Designing a minibinder for a Pelobacter seleniigenes cupin protein

The target, a cupin domain-containing protein from Pelobacter seleniigenes: MNTNRLRDNQIVQVSPVKTRRIVHTDNLMMAIWDFSDGPWETPEPYHSHPQDQIVYLADGEVEFFIEEESCLLSAGDTVAVPGGLPHTVRLLTEKVRLVDTWTPLRQEFLES

The starting design, a helical minibinder of 67 residues: QRRRRLRNVSEEELSAYARMLLAAMLAGASREARRRLKERLMAGMSPEQRDRFYSFVFLYRQENRRN

Here is the predicted structure of the unmutated complex.
């Protein structure tokens, strides 16, 4: 059984205000991101990848961008990002929890 | 190893192209018209250049709203 509990040592500190946890099978990956430095005036830099992605906003509020279009998300909302599309996020609240899922795996998140 | 053919797009060109898309957005261009414009502007860009292009579009839209 492969699990991530908040008290486990699987949390990666990306920066003082951002953490990541990863769980995956051979073909499906989930990341839980916790941010604590919102709100932001400017989104993170855009990024893209070949993997399909679904985002679930577990806590907080964000503006989510795909190419030049955007939408406002509140806790409980989802957005689908087909592979290859540039996207990013702007935090609207101090704290945000985003849950990303991808297929296939994001290899850069595996420490080999 | 086959290399992808990339157009050599400078930061100034990315910036200028982003302003062109923003102008179309402000003029109320349809999604289809914007798609055709994006195809022309981004032809040959790498994924990293496309990502930076959209970062410029956001930046200039934000600046336009403040002014």
């Amino acid at each position: 059984m492969n699990t991530n509990r908040l008290r486990d040592n699987q949390i990666v500190q990306v920066s003082p205000v951002k953490t990541r946890r990863i769980v995956h099978t051979d073909n499906l990956m989930m990341a839980i991101w916790d941010f604590s430095d919102g709100p932001w005036e400017t989104p993170e830099p855009y990024h893209s990848h070949p993997q399909d992605q679904i985002v679930y906003l577990a806590d907080g509020e964000v503006e989510f961008f795909i190419e030049e279009e955007s939408c406002l998300l509140s806790a409980g909302d989802t957005v689908a990002v087909p592979g290859g599309l540039p996207h990013t996020v702007r935090l609207l609240t101090e704290k945000v929890r985003l849950v990303d899922t991808w297929t296939p795996l994001r290899q850069e998140f595996l420490e080999s | 190893q086959r290399r992808r053919r990339l157009r050599n797009v400078s930061e100034e060109e990315l910036s200028a192209y982003a302003r062109m898309l923003l102008a179309a957005m402000l003029a109320g261009a349809s999604r289809e018209a914007r798609r055709r414009l994006k195809e022309r502007l981004m032809a040959g860009m790498s994924p990293e250049q496309r990502d930076r292009f959209y970062s410029f579009v956001f930046l200039y839209r934000q600046e336009n709203r403040r002014n």

The site lies mostly in loops. On the target, it includes an acidic stretch of Glu67, Glu68 and Glu69, a segment running from Glu41 to Ser48, and the rings of Phe65 and Pro86. The binder's second and third helices face the acidic stretch, while its fourth reaches across the site. All structures and outcomes here are computed, so stronger or weaker binding describes the quality of a predicted interface, untested by experiment.

1. What does K38Y do to the starting design? Binder Lys38, in helix 3, forms salt bridges with target Glu67 and Glu68 and lies against the latter. The mutation is predicted to weaken binding greatly. Tyr38 finds no lasting contact, and although binder Arg50 picks up target Ser48 and Pro86, a neutral ring probably cannot replace a positive charge between carboxylates.

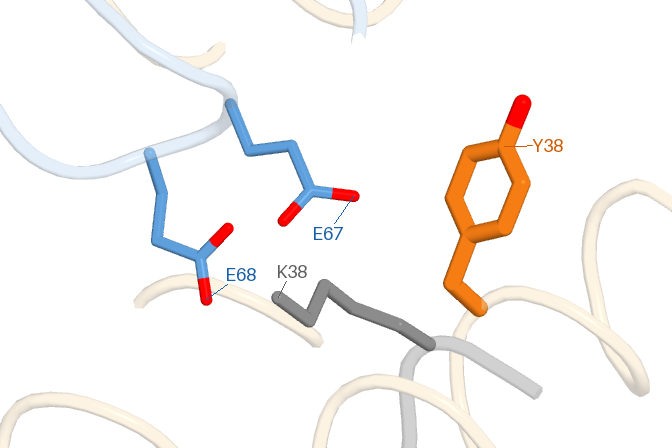
K38Y beside target Glu67 and Glu68, with the old side chain in gray, the new one in orange and target residues in blue. Only one of the repeated predictions is pictured each time, with dashes for its possible hydrogen bonds; a bond that most other predictions lack is treated as absent in the text.

2. How does R34S fare, one turn away? Binder Arg34 pairs with target Glu68 and Glu69. Predicted binding falls sharply. Ser34 has no steady partner, and binder Leu21 loses Glu68 as well. Serine likely lacks both the reach and the charge for these acids, and the starting design remains the running best.

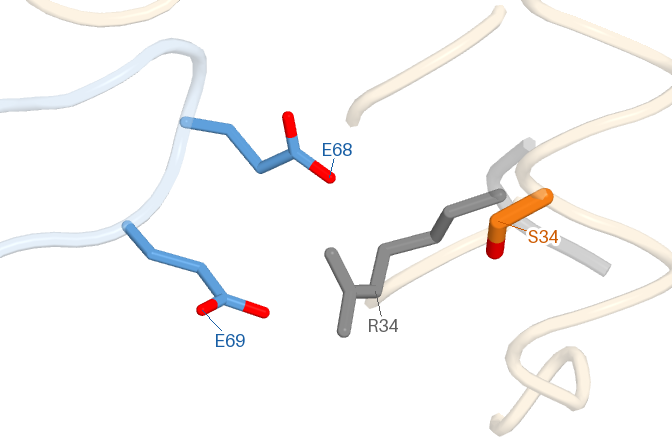
R34S with target Glu68 and Glu69.

3. What happens with D51N/R66E, both in helix 4? Binder Asp51 rests against target Tyr46 and His47 and hydrogen-bonds to Ser48, including its backbone, while binder Arg66 pairs with target Glu41. Together they are predicted to strengthen binding, giving a new running best. Asn51 keeps these contacts except the backbone bond, and Glu66 puts a like charge near Glu41. A neutral amide may suit this acidic site better than aspartate, but neither mutation is tried alone.

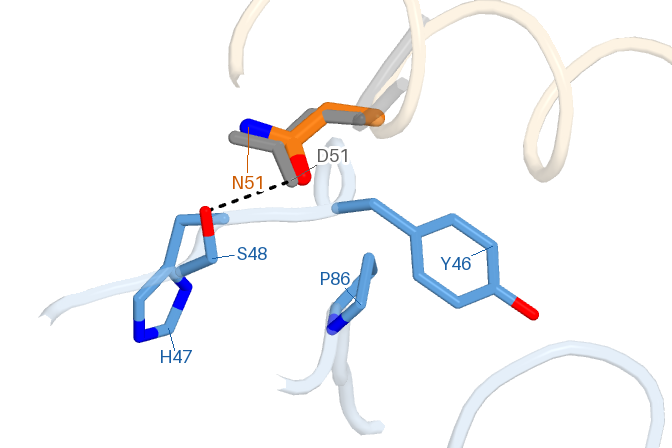
D51N among target Tyr46, His47, Ser48 and Pro86.

4. What follows from removing a hydroxyl with Y54F? Binder Tyr54 sits against target Tyr46, Glu67, Glu68 and Pro86, and now hydrogen-bonds to Glu67. Modelled binding strengthens, and the mutation is carried forward. Phe54 keeps the same neighbours without the hydrogen bond. The ring seems to be what matters, and the hydroxyl may cost more to pull out of water than its bond repays.

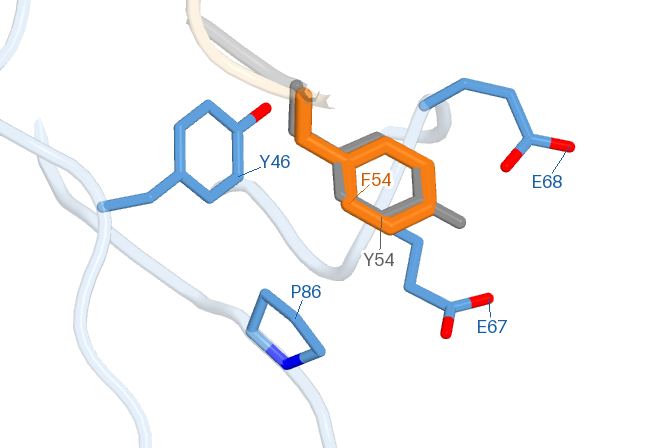
Y54F amid target Tyr46, Glu67, Glu68 and Pro86.

5. What comes of S55N/F58W, further along helix 4? Binder Ser55 by now only grazes target Tyr46, and Phe58 covers target Thr42, Pro43 and Phe65. The pair is predicted to strengthen binding and joins the running best. Asn55 lies against Tyr46 and hydrogen-bonds to its backbone, while Trp58 covers the same patch as before. The longer polar side chain, the broader ring or both could be responsible.

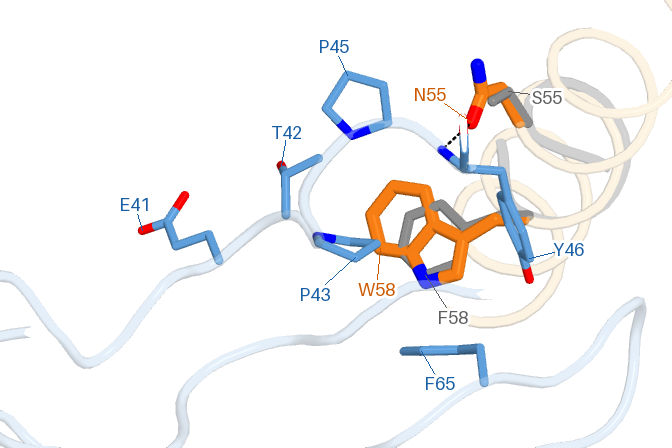
S55N/F58W with target Thr42, Pro43, Tyr46 and Phe65.

6. Where does L21M/R34T lead? Binder Leu21, in helix 2, leans on target Glu68, and Arg34 bridges Glu68 and Glu69. The prediction is weaker binding. Met21 preserves the leucine's contact, but Thr34 only brushes Glu68. The missing salt bridges are the likelier cause, given the result with serine.

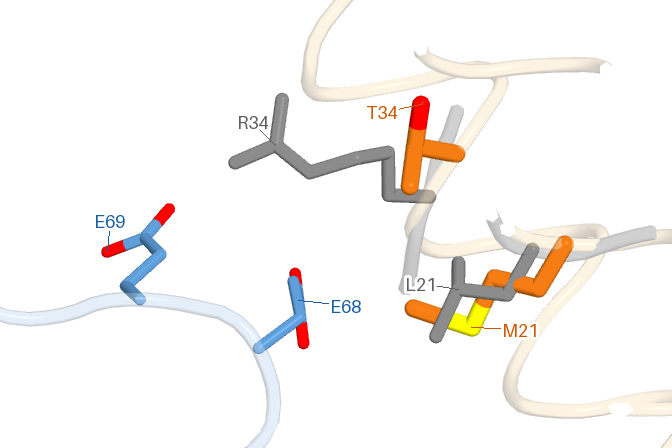
L21M/R34T near target Glu68 and Glu69.

7. What is the effect of M42H/N55I? Binder Met42, in helix 3, just reaches target Glu67, and Asn55 holds the backbone of target Tyr46. This design is predicted to weaken binding. His42 makes no stable contact, and Ile55 stays against Tyr46 but cannot hydrogen-bond through its side chain. A branched hydrocarbon may fit poorly beside that backbone, though the histidine could share the blame.

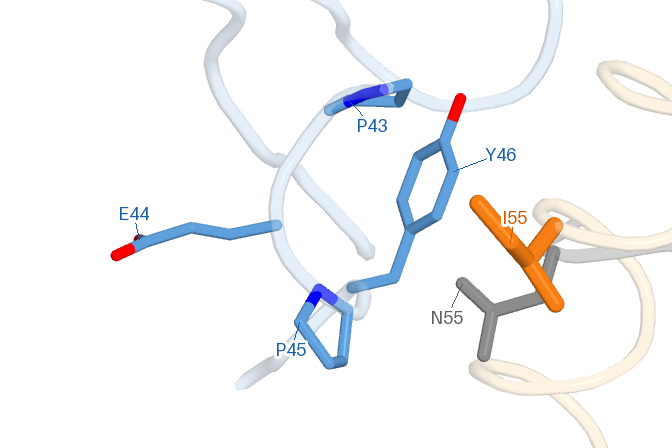
N55I beside target Pro43, Glu44, Pro45 and Tyr46.

8. Can histidine stand in for arginine in R34H? Binder Arg34 links to both Glu68 and Glu69 on the target. Computed binding weakens. His34 touches and hydrogen-bonds to Glu68, but the salt bridges go, as do the contacts of binder Leu21 with Glu68 and Arg31 with Glu69. Shorter and mostly uncharged, histidine appears to be only a partial substitute.

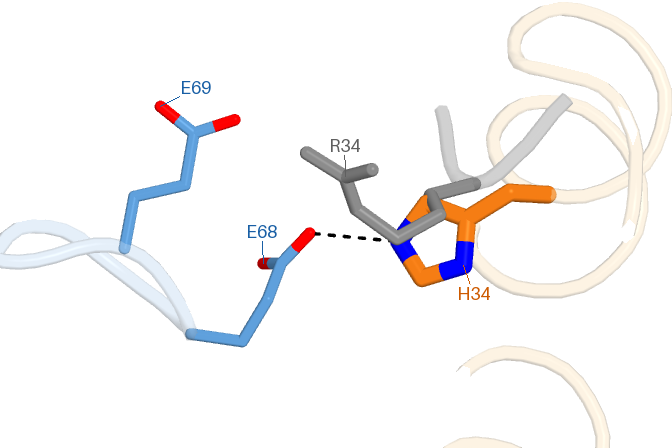
R34H with target Glu68 and Glu69.

9. How does the site take F54L? Binder Phe54 nestles among target Tyr46, Glu67, Glu68 and Pro86. The swap is predicted to weaken binding. Leu54 touches all the same residues, so the contacts alone do not explain the drop. A flat aromatic ring may fill this space more closely.

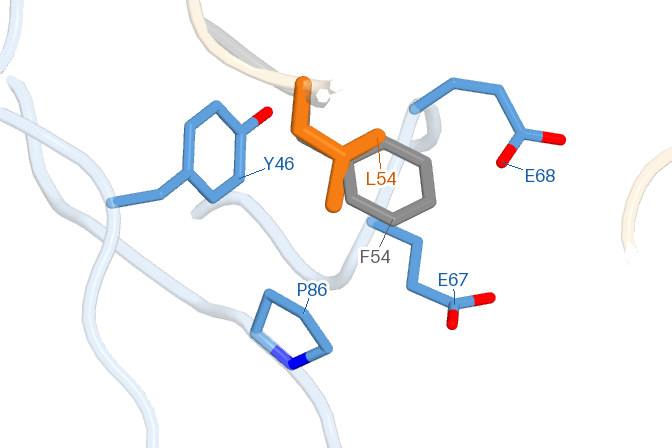
F54L amid target Tyr46, Glu67, Glu68 and Pro86.

10. What about L21V/N55E? Binder Leu21 rests on target Glu68, and Asn55 touches target Tyr46 and bonds to its backbone. A large loss of binding is predicted. Yet Val21 still meets Glu68, and Glu55 keeps the backbone bond and adds target Pro45. The contacts offer no clear cause, though extra negative charge near an acidic target, or a smaller side chain at 21, could be costly.

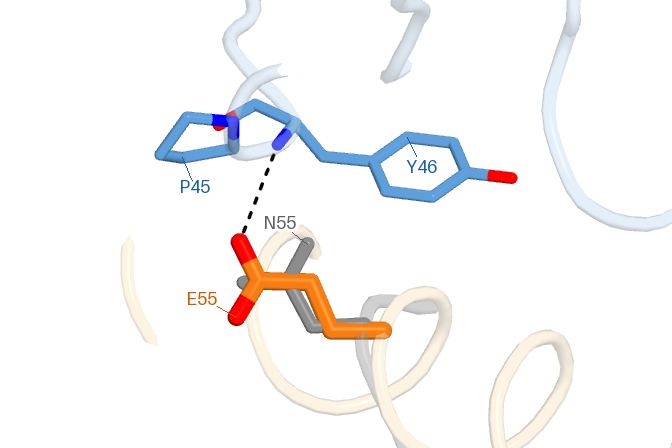
N55E next to target Pro45 and Tyr46.

11. What does M25R/N51L bring? Binder Met25, in helix 2, lies against target Glu68, while Asn51 meets target Tyr46 and His47 and hydrogen-bonds to Ser48. Binding is expected to be much weaker. Arg25 only skims Glu68, forming no salt bridge, and Leu51 gains target Pro86 but gives up the Ser48 bond. Either loss may matter, and new links from binder Arg61 to target Glu63 and Ser70 do not compensate.

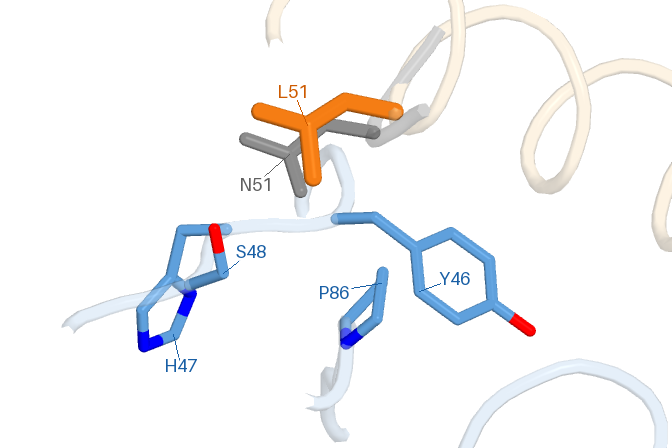
N51L among target Tyr46, His47, Ser48 and Pro86.

12. How does N55G/W58Y compare? Binder Asn55 bonds to the backbone of target Tyr46, and Trp58 spans target Thr42, Pro43 and Phe65. Predicted binding is about the same, and the running best stays. Gly55 hardly meets Tyr46, while Tyr58 covers the tryptophan's patch. This suggests that the hydrogen bond at 55 is dispensable and another aromatic can serve at 58, unless the mutations offset each other.

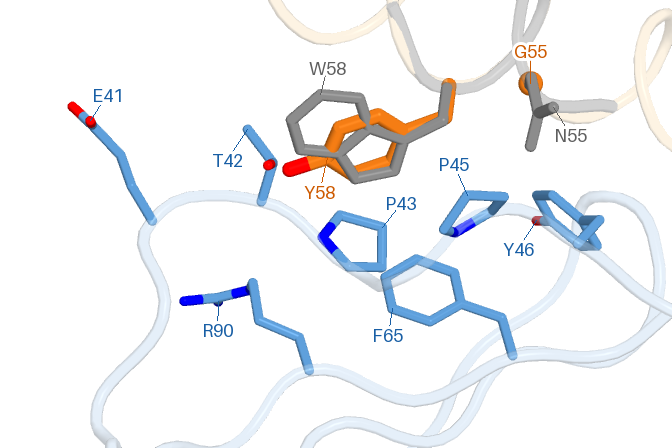
N55G/W58Y with target Thr42, Pro43, Tyr46 and Phe65.

13. What results from R34Q/F54M? Binder Arg34 pairs with target Glu68 and Glu69, and Phe54 touches target Tyr46, Glu67, Glu68 and Pro86. The combination is predicted to weaken binding severely. Gln34 holds no steady contact, and both Met54 and binder Leu21 lose Glu68. Much of the grip on that glutamate is gone, probably through both mutations.

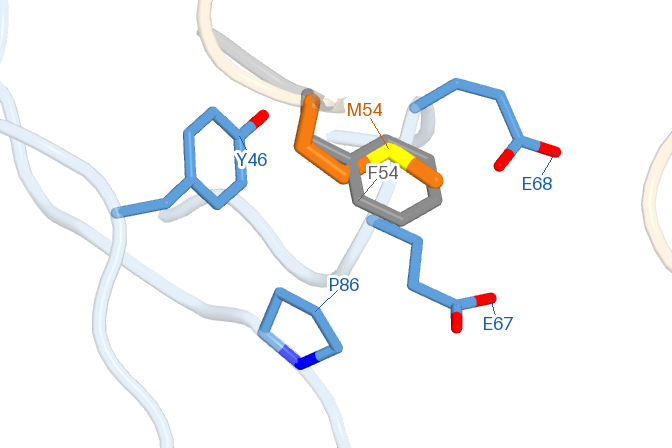
F54M with target Tyr46, Glu67, Glu68 and Pro86.

14. What does P47H/N51I do at the start of helix 4? Binder Pro47 grazes target Ser48, and Asn51 hydrogen-bonds to it while touching target Tyr46 and His47. Modelled binding drops steeply. The binder's new His47 touches and bonds to Ser48, but Ile51 trades its own bond for contact with target Pro86, and binder Phe54 slips off target Glu68. As with leucine, this hints that 51 needs a polar side chain, though neither is tested alone.

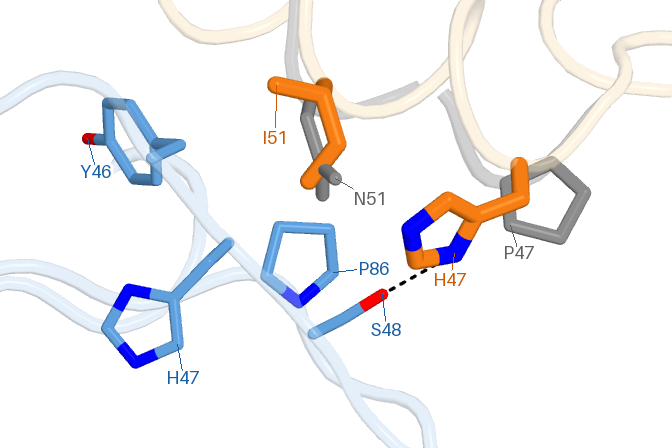
P47H/N51I near target Tyr46, His47, Ser48 and Pro86.

15. What happens with F54K/W58S? Binder Phe54 sits between target Tyr46, Pro86, Glu67 and Glu68, and Trp58 covers target Thr42, Pro43 and Phe65. The design is predicted to weaken binding drastically. The binder can no longer be placed reliably, so no new contacts can be assigned. Removing both rings plausibly takes away the nonpolar core of the interface.

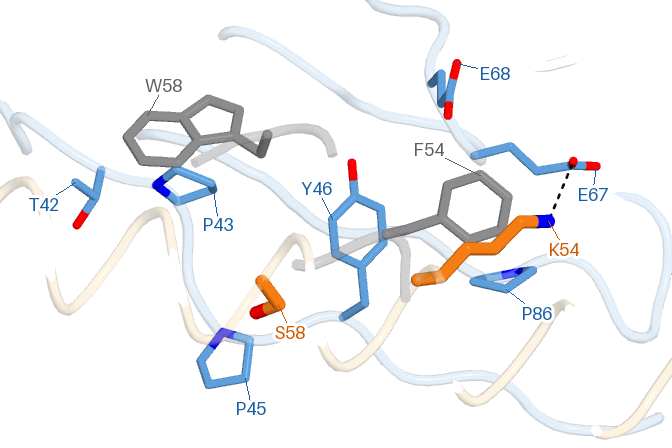
F54K/W58S with target Thr42, Pro43, Tyr46, Glu67, Glu68 and Pro86.

16. How does R31N/R50F turn out? Binder Arg31, in helix 3, forms a salt bridge with target Glu69, and Arg50, in helix 4, only brushes target Pro86. Weaker binding is predicted. Phe50 settles against Pro86, but Asn31 scarcely reaches Glu69, and binder Asn55 no longer lies snugly against target Tyr46. The added ring contact probably fails to repay the lost salt bridge and positive charge.

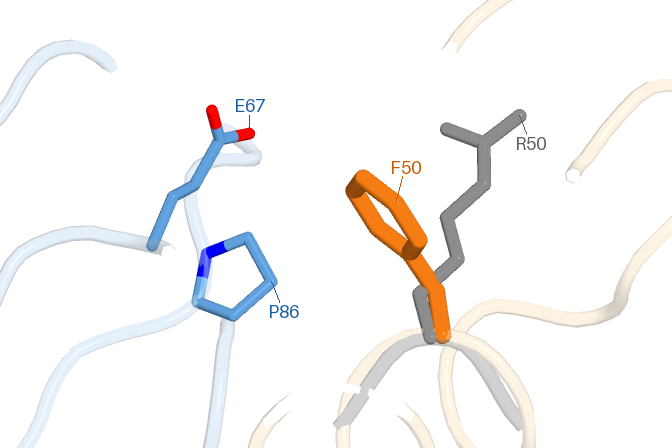
R50F beside target Glu67 and Pro86.

17. And K38S/R50Q? Binder Lys38 bridges target Glu67 and Glu68, while Arg50 lightly touches target Pro86. These mutations are predicted to weaken binding. Ser38 has no lasting partner, binder Leu21 loses Glu68, and Gln50 stays as peripheral as the arginine. The lysine's salt bridges seem the likelier loss, in line with K38Y.

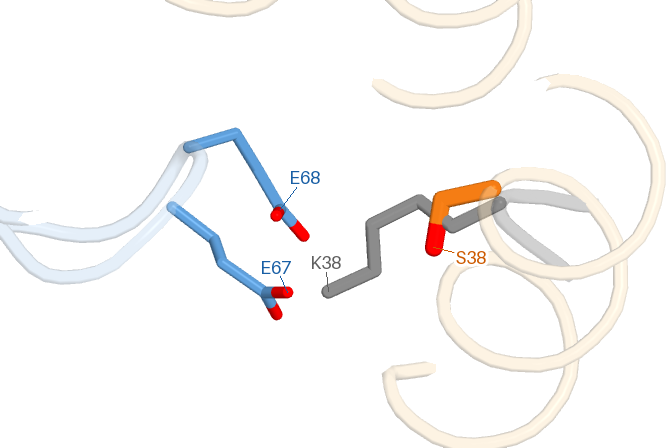
K38S with target Glu67 and Glu68.

18. Does R50K make a difference? Binder Arg50 makes only glancing contact with target Pro86. Predicted binding is essentially unchanged, and the mutation is not kept. Lys50 touches Pro86 just as lightly, and keeping the charge at an edge position presumably disturbs little.

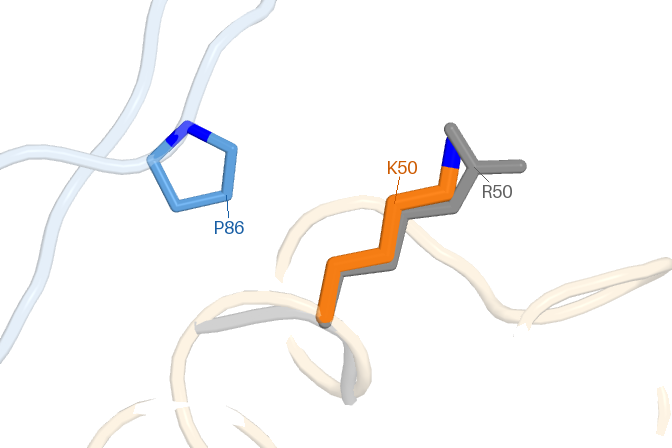
R50K near target Pro86.

The best overall is design 5, which carries D51N/Y54F/S55N/F58W/R66E. It has a confidently modelled interface and is predicted to bind far more strongly than the start.

Its sequence: QRRRRLRNVSEEELSAYARMLLAAMLAGASREARRRLKERLMAGMSPEQRNRFFNFVWLYRQENREN

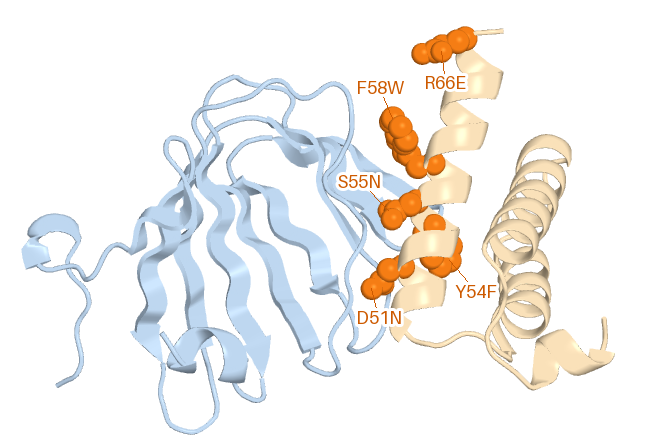
The whole final complex, with the target in pale blue, the binder in pale orange and side chains that differ from the start as orange spheres.

For this target, the predictions favor long, positive side chains facing the acidic stretch. Binder Arg34 and Lys38 have the clearest support, since replacing either alone lowers predicted binding, and Arg31 probably helps at target Glu69. Binder Leu21 and Met25 add nonpolar contact with target Glu68.

On helix 4, the predictions favor aromatic rings: phenylalanine at 54, ahead of tyrosine or leucine, between target Tyr46 and Pro86, and tryptophan or perhaps tyrosine at 58 over target Thr42, Pro43 and Phe65. Position 51 appears to suit a neutral polar side chain that bonds to target Ser48. Asparagine serves at 55, although glycine is tolerated alongside Tyr58, and 50 accepts arginine or lysine.

The changes to avoid are uncharged residues at 34 or 38 and loss of the rings at 54 and 58. Leucine or isoleucine at 51 and isoleucine or glutamate at 55 also look unfavorable, with less certainty because each comes with another mutation.